Substitutions in a minibinder against ribosomal protein uL29

The starting design was a helical minibinder of 80 residues, modelled against the large ribosomal subunit protein uL29 from Ruegeria pomeroyi. All structures and effects described here were predicted by computer and assessed at the interface, not measured.

Target sequence: MNAQELRNKTPDQLREDLVTLKKEAFNLRFQQATGQLENNARIRTVRRDVARVMTVLNEKAAEAAN

Starting design: ETFEELKEKLKKKKREVSKLPDEKAKSVLLESYEEVMKEVDAAEDDEYLKEIVMELMEVLIKNMEKYMEIVKKEKEEENQ

Here is the predicted structure of the unmutated complex.
Amino acid sequence: MNAQELRNKTPDQLREDLVTLKKEAFNLRFQQATGQLENNARIRTVRRDVARVMTVLNEKAAEAAN
Amino acid sequence: ETFEELKEKLKKKKREVSKLPDEKAKSVLLESYEEVMKEVDAAEDDEYLKEIVMELMEVLIKNMEKYMEIVKKEKEEENQ
């Protein structure tokens, strides 16, 4: 995901994306800790995407407060 | 299950996990618990967020249950 595509989404769409990403992050971290994870690069990608979605949500919340 | 019922179930599972051996998986589950509880606290005044956070709680509960089952199987294998 890139930030421009995320800024075109509604807050509700972004919250749905965030939940999906956080669910995947929890599963990946658990799989890594139990030795079941084969793709460690996905953990970094998901963490980055979570941070980007949260940043855009905070930006939109600040704009709505204006 | 309601938001409050899932919250109490998650707290109960966290207490159960806390009694298990100190391994990487336990630490990861407890760290995830703290992250989810921050979302739970933020959602208490927002019914839409409550529904979203319930999904996070369900995933974490399932992962905690899986870890408890792994520990149980390891004990059973030692007794065979």
């Amino acid at each position: 995901m890139n930030a421009q595509e995320l800024r075109n989404k509604t807050p509700d769409q972004l919250r749905e994306d965030l939940v999906t990403l956080k669910k995947e992050a929890f599963n990946l971290r658990f799989q890594q800790a139990t030795g079941q994870l084969e793709n460690n690069a996905r953990i970094r990608t998901v963490r980055r995407d979570v941070a980007r979605v949260m940043t855009v949500l905070n930006e939109k919340a600040a704009e709505a407060a204006n | 299950e309601t938001f409050e019922e899932l919250k109490e179930k998650l707290k109960k599972k966290k207490r159960e996990v806390s009694k298990l051996p100190d391994e990487k998986a336990k630490s990861v589950l407890l760290e995830s618990y703290e992250e989810v509880m921050k979302e739970v606290d933020a959602a208490e005044d927002d019914e839409y967020l409550k529904e979203i956070v319930m999904e996070l709680m369900e995933v974490l509960i399932k992962n905690m249950e899986k870890y408890m089952e792994i520990v149980k199987k390891e004990k059973e294998e030692e007794n065979q």

The binder laid its second and third helices along a target helix. In the middle, binder Ser32, Val36 and Leu56 surrounded target Phe26, while binder Leu29, Asn63, Lys66 and Tyr67 met target Phe30. Binder Glu35, Glu39 and Glu55 formed salt bridges with target Arg29, Lys22 and Lys23, respectively, and binder Asn63 hydrogen-bonded to target Asn27. At one end, binder Tyr48 and Ile52 covered target Asp12, Arg15 and Val19. At the other, binder Lys24, Ala25 and Val28 touched target Ala33.

All substitutions were in the binder. Each design was made from, and compared with, the best one so far, called the reference.

1. Ser32Gln + Val59Thr came out slightly ahead in the prediction and became the reference. Gln32 stayed against target Phe26 and added a hydrogen bond to its backbone, plausibly because glutamine reaches farther than serine. Thr59 touched target Lys23 as valine had, while binder Glu35 lost its salt bridge to target Arg29. The hydrogen bond may explain the gain, but neither substitution was tested alone.

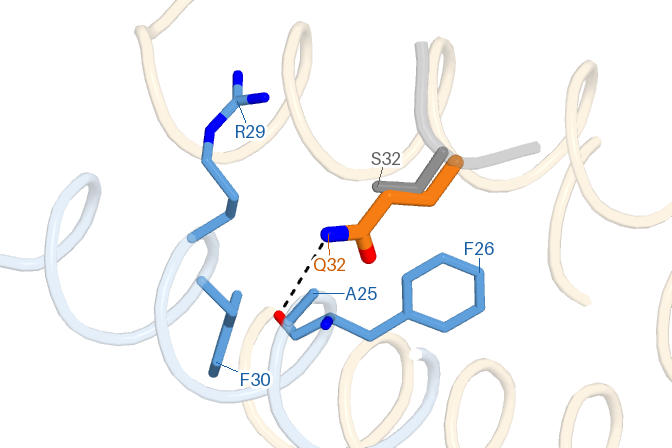
Ser32Gln beside target Phe26, Arg29 and Phe30, with the old side chain gray, the new one orange and target residues blue. Dashes in these pictures mark polar contacts in a single prediction; a bond that most other predictions lack is treated as absent in the text.

2. Gln32Phe + Tyr48Trp + Thr59Gln + Tyr67Leu was predicted to be deleterious. Phe32 spread across target Phe26, Arg29, Phe30 and Ala33 but gave up the backbone hydrogen bond, and binder Lys24 and Val28 lost their contacts in that area. Trp48 lacked tyrosine's hydrogen bonds to target Asp12 and Glu16. Gln59 gained a hydrogen bond to target Asn27 and Leu67 stayed on target Phe30, which apparently did not compensate.

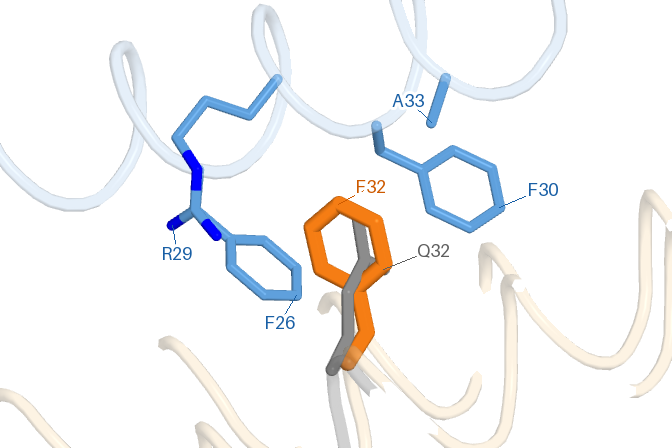
Gln32Phe with target Phe26, Arg29, Phe30 and Ala33, the old binder overlaid on the new pose.

3. Glu35Asp + Leu56Lys + Thr59Gln was expected to hurt greatly. The binder could not be placed reliably, so only the old contacts offered clues. Leu56 had lain against target Lys22, Lys23 and Phe26, where a lysine would probably spoil hydrophobic packing and bring like charges together.

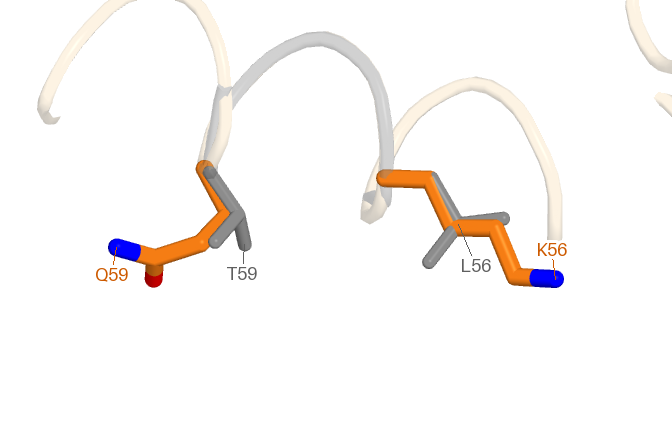
Leu56Lys and Thr59Gln, with the old binder overlaid on the new pose and no target residue near enough to draw.

4. Ala25Pro + Gln32Phe + Leu56Glu was computed to be strongly unfavorable, and the binding arrangement was uncertain. Glutamate might seem a good partner for the target's lysines, but position 56 also faced the ring of target Phe26. Proline could have disturbed the binder's second helix, and phenylalanine could not supply Gln32's hydrogen bond, so any of these might have contributed.

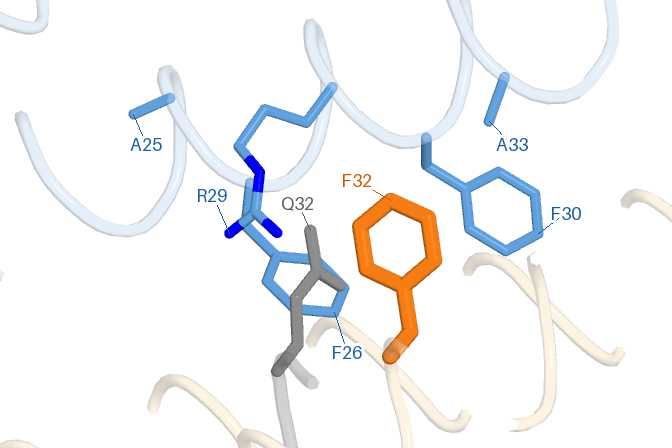
Gln32Phe among target Phe26, Arg29, Phe30 and Ala33.

5. With Lys24Tyr + Ala25Ile + Leu56His, the design fell far behind in the prediction. No dependable pose emerged. Bulkier residues may have crowded the area around target Ala33, although the feature shared with designs 3 and 4 was a more polar replacement for binder Leu56.

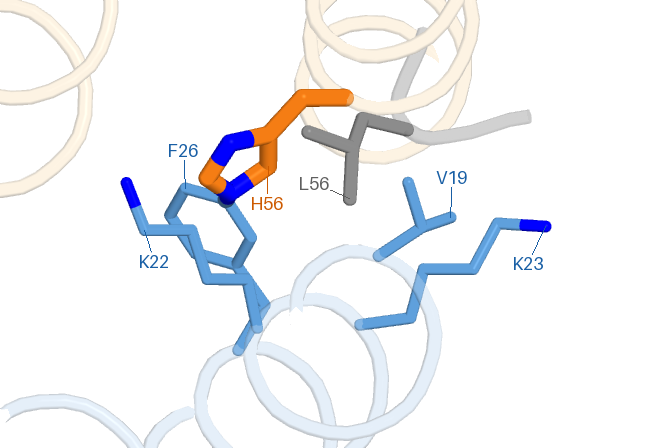
Leu56His with target Val19, Lys22, Lys23 and Phe26.

6. Leu29Phe + Gln32Ala + Asn63Glu was computed to be unfavorable. All the new side chains touched target Phe30, but Ala32 lost the hydrogen bond to the backbone of target Phe26, and Glu63 lost the one to target Asn27. Unlike the amides they replaced, neither side chain normally donates a hydrogen bond, which suggested that contact alone was not enough here.

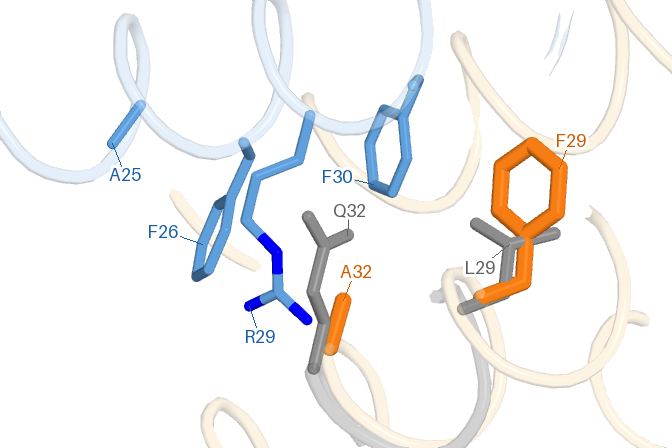
Gln32Ala and Leu29Phe near target Phe26, Arg29 and Phe30.

7. Val28Ile + Gln32Gly + Ile52Asp was expected to hurt. Ile28 kept target Arg29 but lost target Ala33, Gly32 only grazed target Phe26, and Asp52 kept target Val19 but lost target Arg15. Thinner packing and glycine's poor helix propensity probably outweighed gains elsewhere, including a restored salt bridge from binder Glu35 to target Arg29.

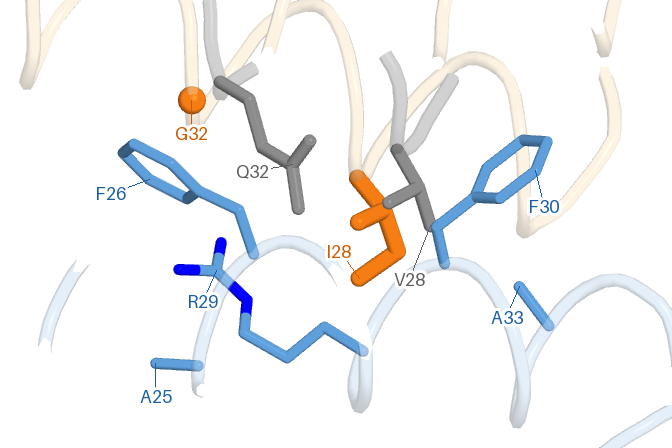
Val28Ile and Gln32Gly facing target Phe26, Arg29, Phe30 and Ala33.

8. Val28Trp + Glu39Asp + Tyr48Glu + Glu55Leu was predicted to be severely deleterious. The new contacts could not be assigned with confidence. Previously, Glu39 and Glu55 had paired with target Lys22 and Lys23, and Tyr48 had hydrogen-bonded to target Asp12 and Glu16. Disrupted salt bridges, an acid placed beside acids, or tryptophan's bulk near target Ala33 could each have been responsible.

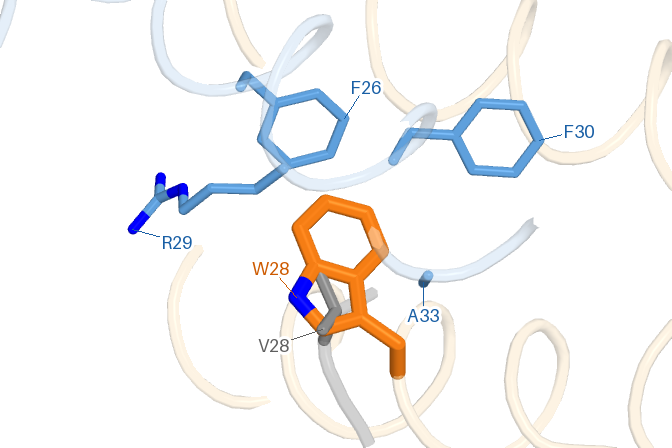
Val28Trp alongside target Phe26, Arg29, Phe30 and Ala33.

9. Lys24Glu + Gln32Lys + Glu39Asp came out behind in the prediction, leaving design 1 as the reference. Glu24 still touched target Ala33, but Lys32 lay on target Phe26 without the backbone hydrogen bond. Asp39 lost the salt bridge to target Lys22 despite keeping the charge, presumably because it was too short.

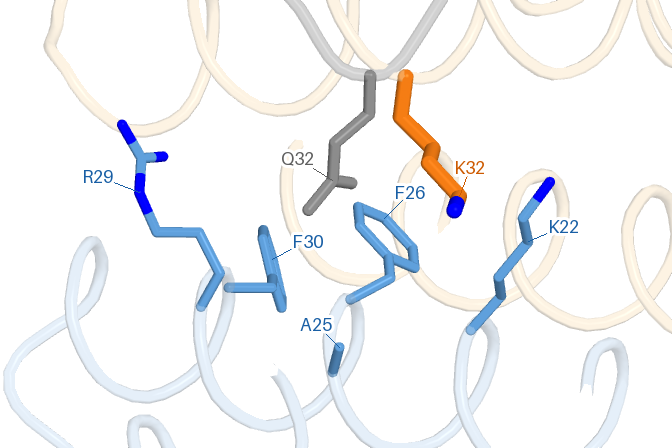
Gln32Lys with target Lys22, Phe26, Arg29 and Phe30.

10. Glu1Met + Glu51Arg + Leu60Ala was predicted to be beneficial and became the reference. None of these positions touched the target consistently before or after the change, so the contacts did not explain the gain.

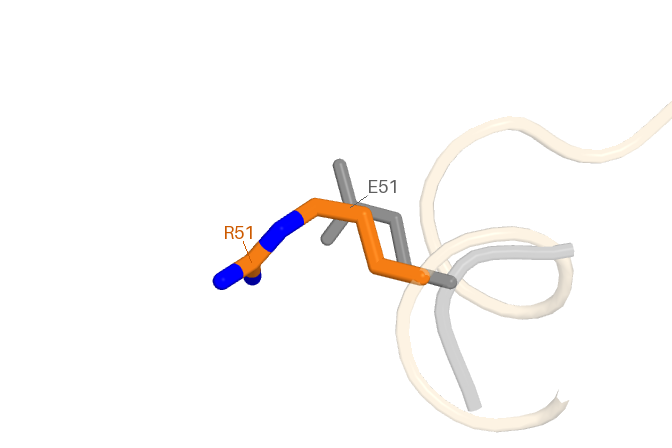
Glu51Arg, with no target residue near enough to draw.

11. Phe3Tyr + Tyr48Phe + Ile70Met was predicted to be roughly neutral and was not kept. Phe48 still rested on target Asp12 and Glu16 without tyrosine's hydrogen bonds, suggesting that the hydroxyl was dispensable. Met70 settled against target Thr34, Tyr3 made no lasting contact, and binder Leu56 lost its contact with target Phe26. Small gains and losses may have cancelled.

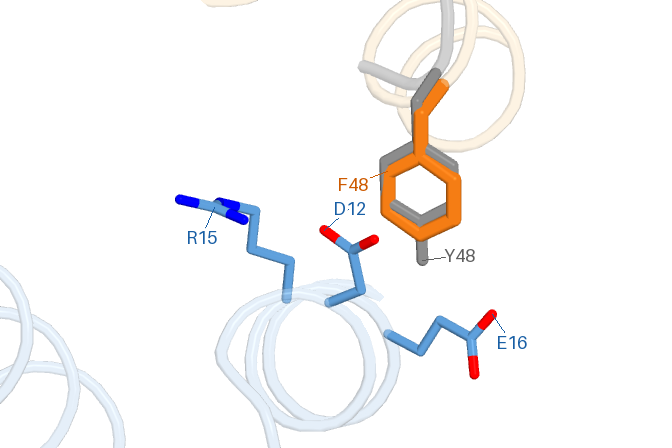
Tyr48Phe beside target Asp12, Arg15 and Glu16.

12. Glu47Pro + Tyr48Phe + Ile52Leu + Lys66Ala was expected to help, and this design replaced design 10 as the reference. Leu52 kept isoleucine's contacts with target Arg15 and Val19 and also reached target Glu16, perhaps because leucine branches farther from the backbone. Phe48 behaved as in design 11, and Ala66 still touched target Phe30. Pro47 had no regular target contact but may have suited the start of the third helix. The gain could not be assigned to any one substitution.

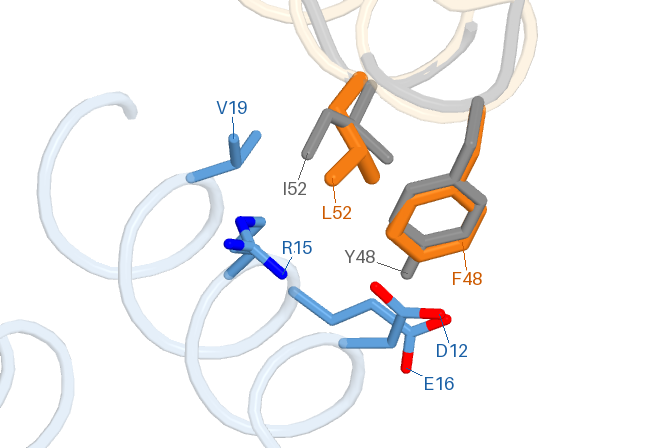
Tyr48Phe and Ile52Leu with target Asp12, Arg15, Glu16 and Val19.

13. For Lys7Leu + Glu8Ala + Leu20Gln + Ile70Met, the computed effect was strongly unfavorable. Binder positions 7, 8 and 20 had no consistent target contact before or after, and Met70 only brushed target Gln36. Yet contacts along the second helix shifted: binder Lys24, Val28 and Leu29 left target Ala33, Arg29 and Phe30, respectively, while binder Val28 and Gln32 picked up target Phe30. Altered packing within the binder, perhaps around Leu20, was a possible cause.

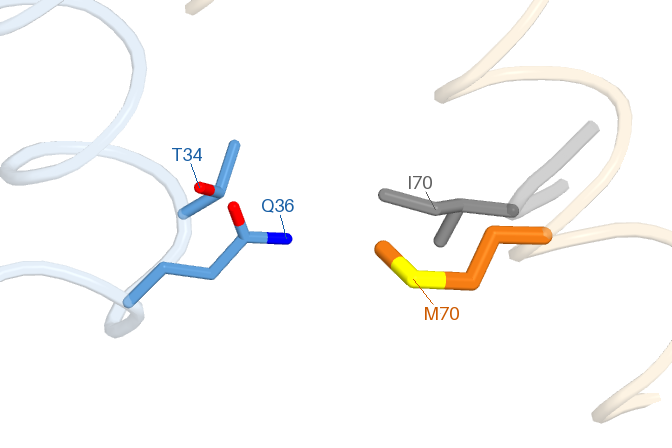
Ile70Met near target Thr34 and Gln36.

14. Lys9Glu + Ile70Met came out about level in the prediction, so the reference stayed. Glu9 remained off the interface, Met70 met target Thr34 more fully than isoleucine had, and binder Glu35 lost a salt bridge to target Lys22. Together with design 11, this argued against Ile70Met alone causing the large drop in design 13.

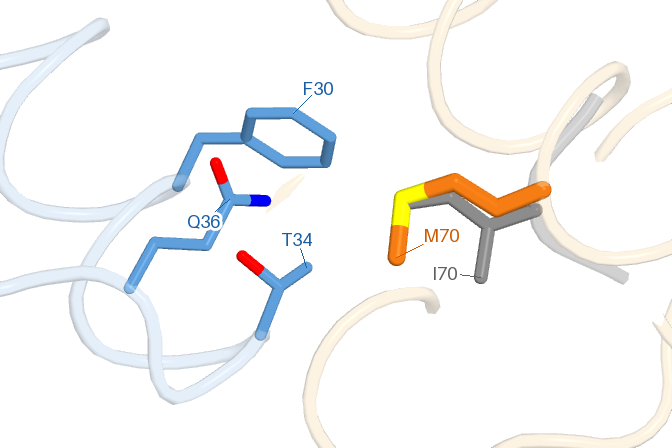
Ile70Met with target Phe30, Thr34 and Gln36.

15. Glu55Asp + Tyr67Ile was predicted to be deleterious. Asp55 still touched target Lys23 but lost the salt bridge to it, along with the contact with target Val19. As at position 39, the shorter acid seemed to lack reach. Ile67 stayed on target Phe30, though losing the aromatic ring may also have mattered.

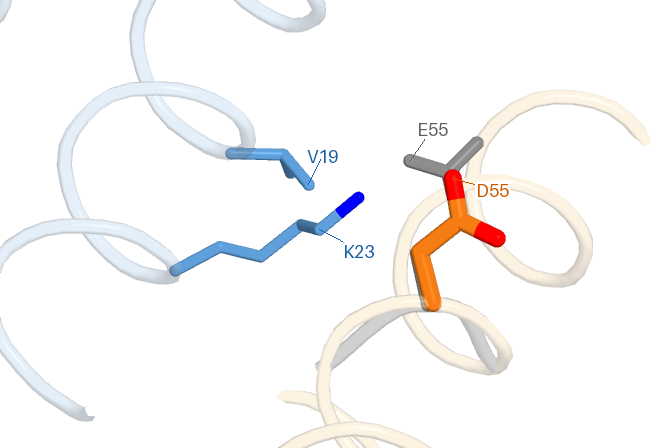
Glu55Asp next to target Val19 and Lys23.

Design 12 was the best overall and came out far ahead of the start in the prediction, with a confidently modelled interface. It carried Glu1Met + Ser32Gln + Glu47Pro + Tyr48Phe + Glu51Arg + Ile52Leu + Val59Thr + Leu60Ala + Lys66Ala. In this model, binder Arg51 formed a salt bridge with target Glu16, although it had shown no stable contact when introduced.

Final design: MTFEELKEKLKKKKREVSKLPDEKAKSVLLEQYEEVMKEVDAAEDDPFLKRLVMELMETAIKNMEAYMEIVKKEKEEENQ

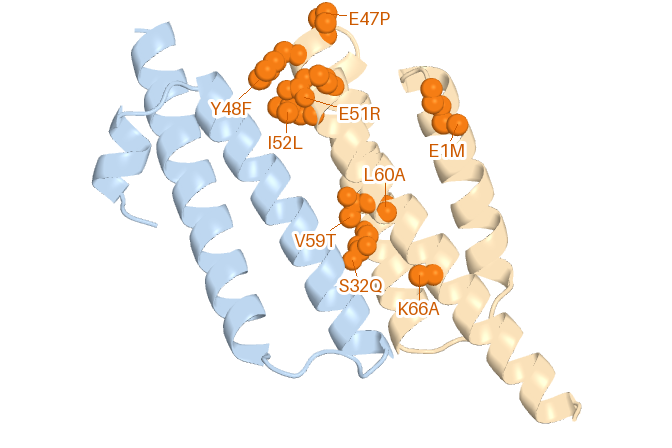
The final complex, with the target pale blue, the binder pale orange and side chains that differ from the start as orange spheres.

For this target, the predictions favored hydrophobic cover for Phe26 and Phe30, supplied by binder Leu29, Val36, Leu56 and Tyr67. Beside these, they favored amides at binder positions 32 and 63, hydrogen-bonded to the target's Phe26 backbone and to its Asn27. Around the edge, glutamates suited the target's basic residues, with binder Glu31 on target Arg29, binder Glu35 and Glu39 on target Lys22, and binder Glu55 on target Lys23. Phenylalanine or tyrosine at binder position 48 and leucine or isoleucine at 52 suited the target stretch from Asp12 to Val19.

Because substitutions always came in groups, the cautions are inferences. The predictions disfavored designs that put a polar or charged residue at binder position 56, replaced Gln32, or shortened Glu39 or Glu55 to aspartate. They also suggested care with binder residues outside the interface, which may hold the contacting helices in place.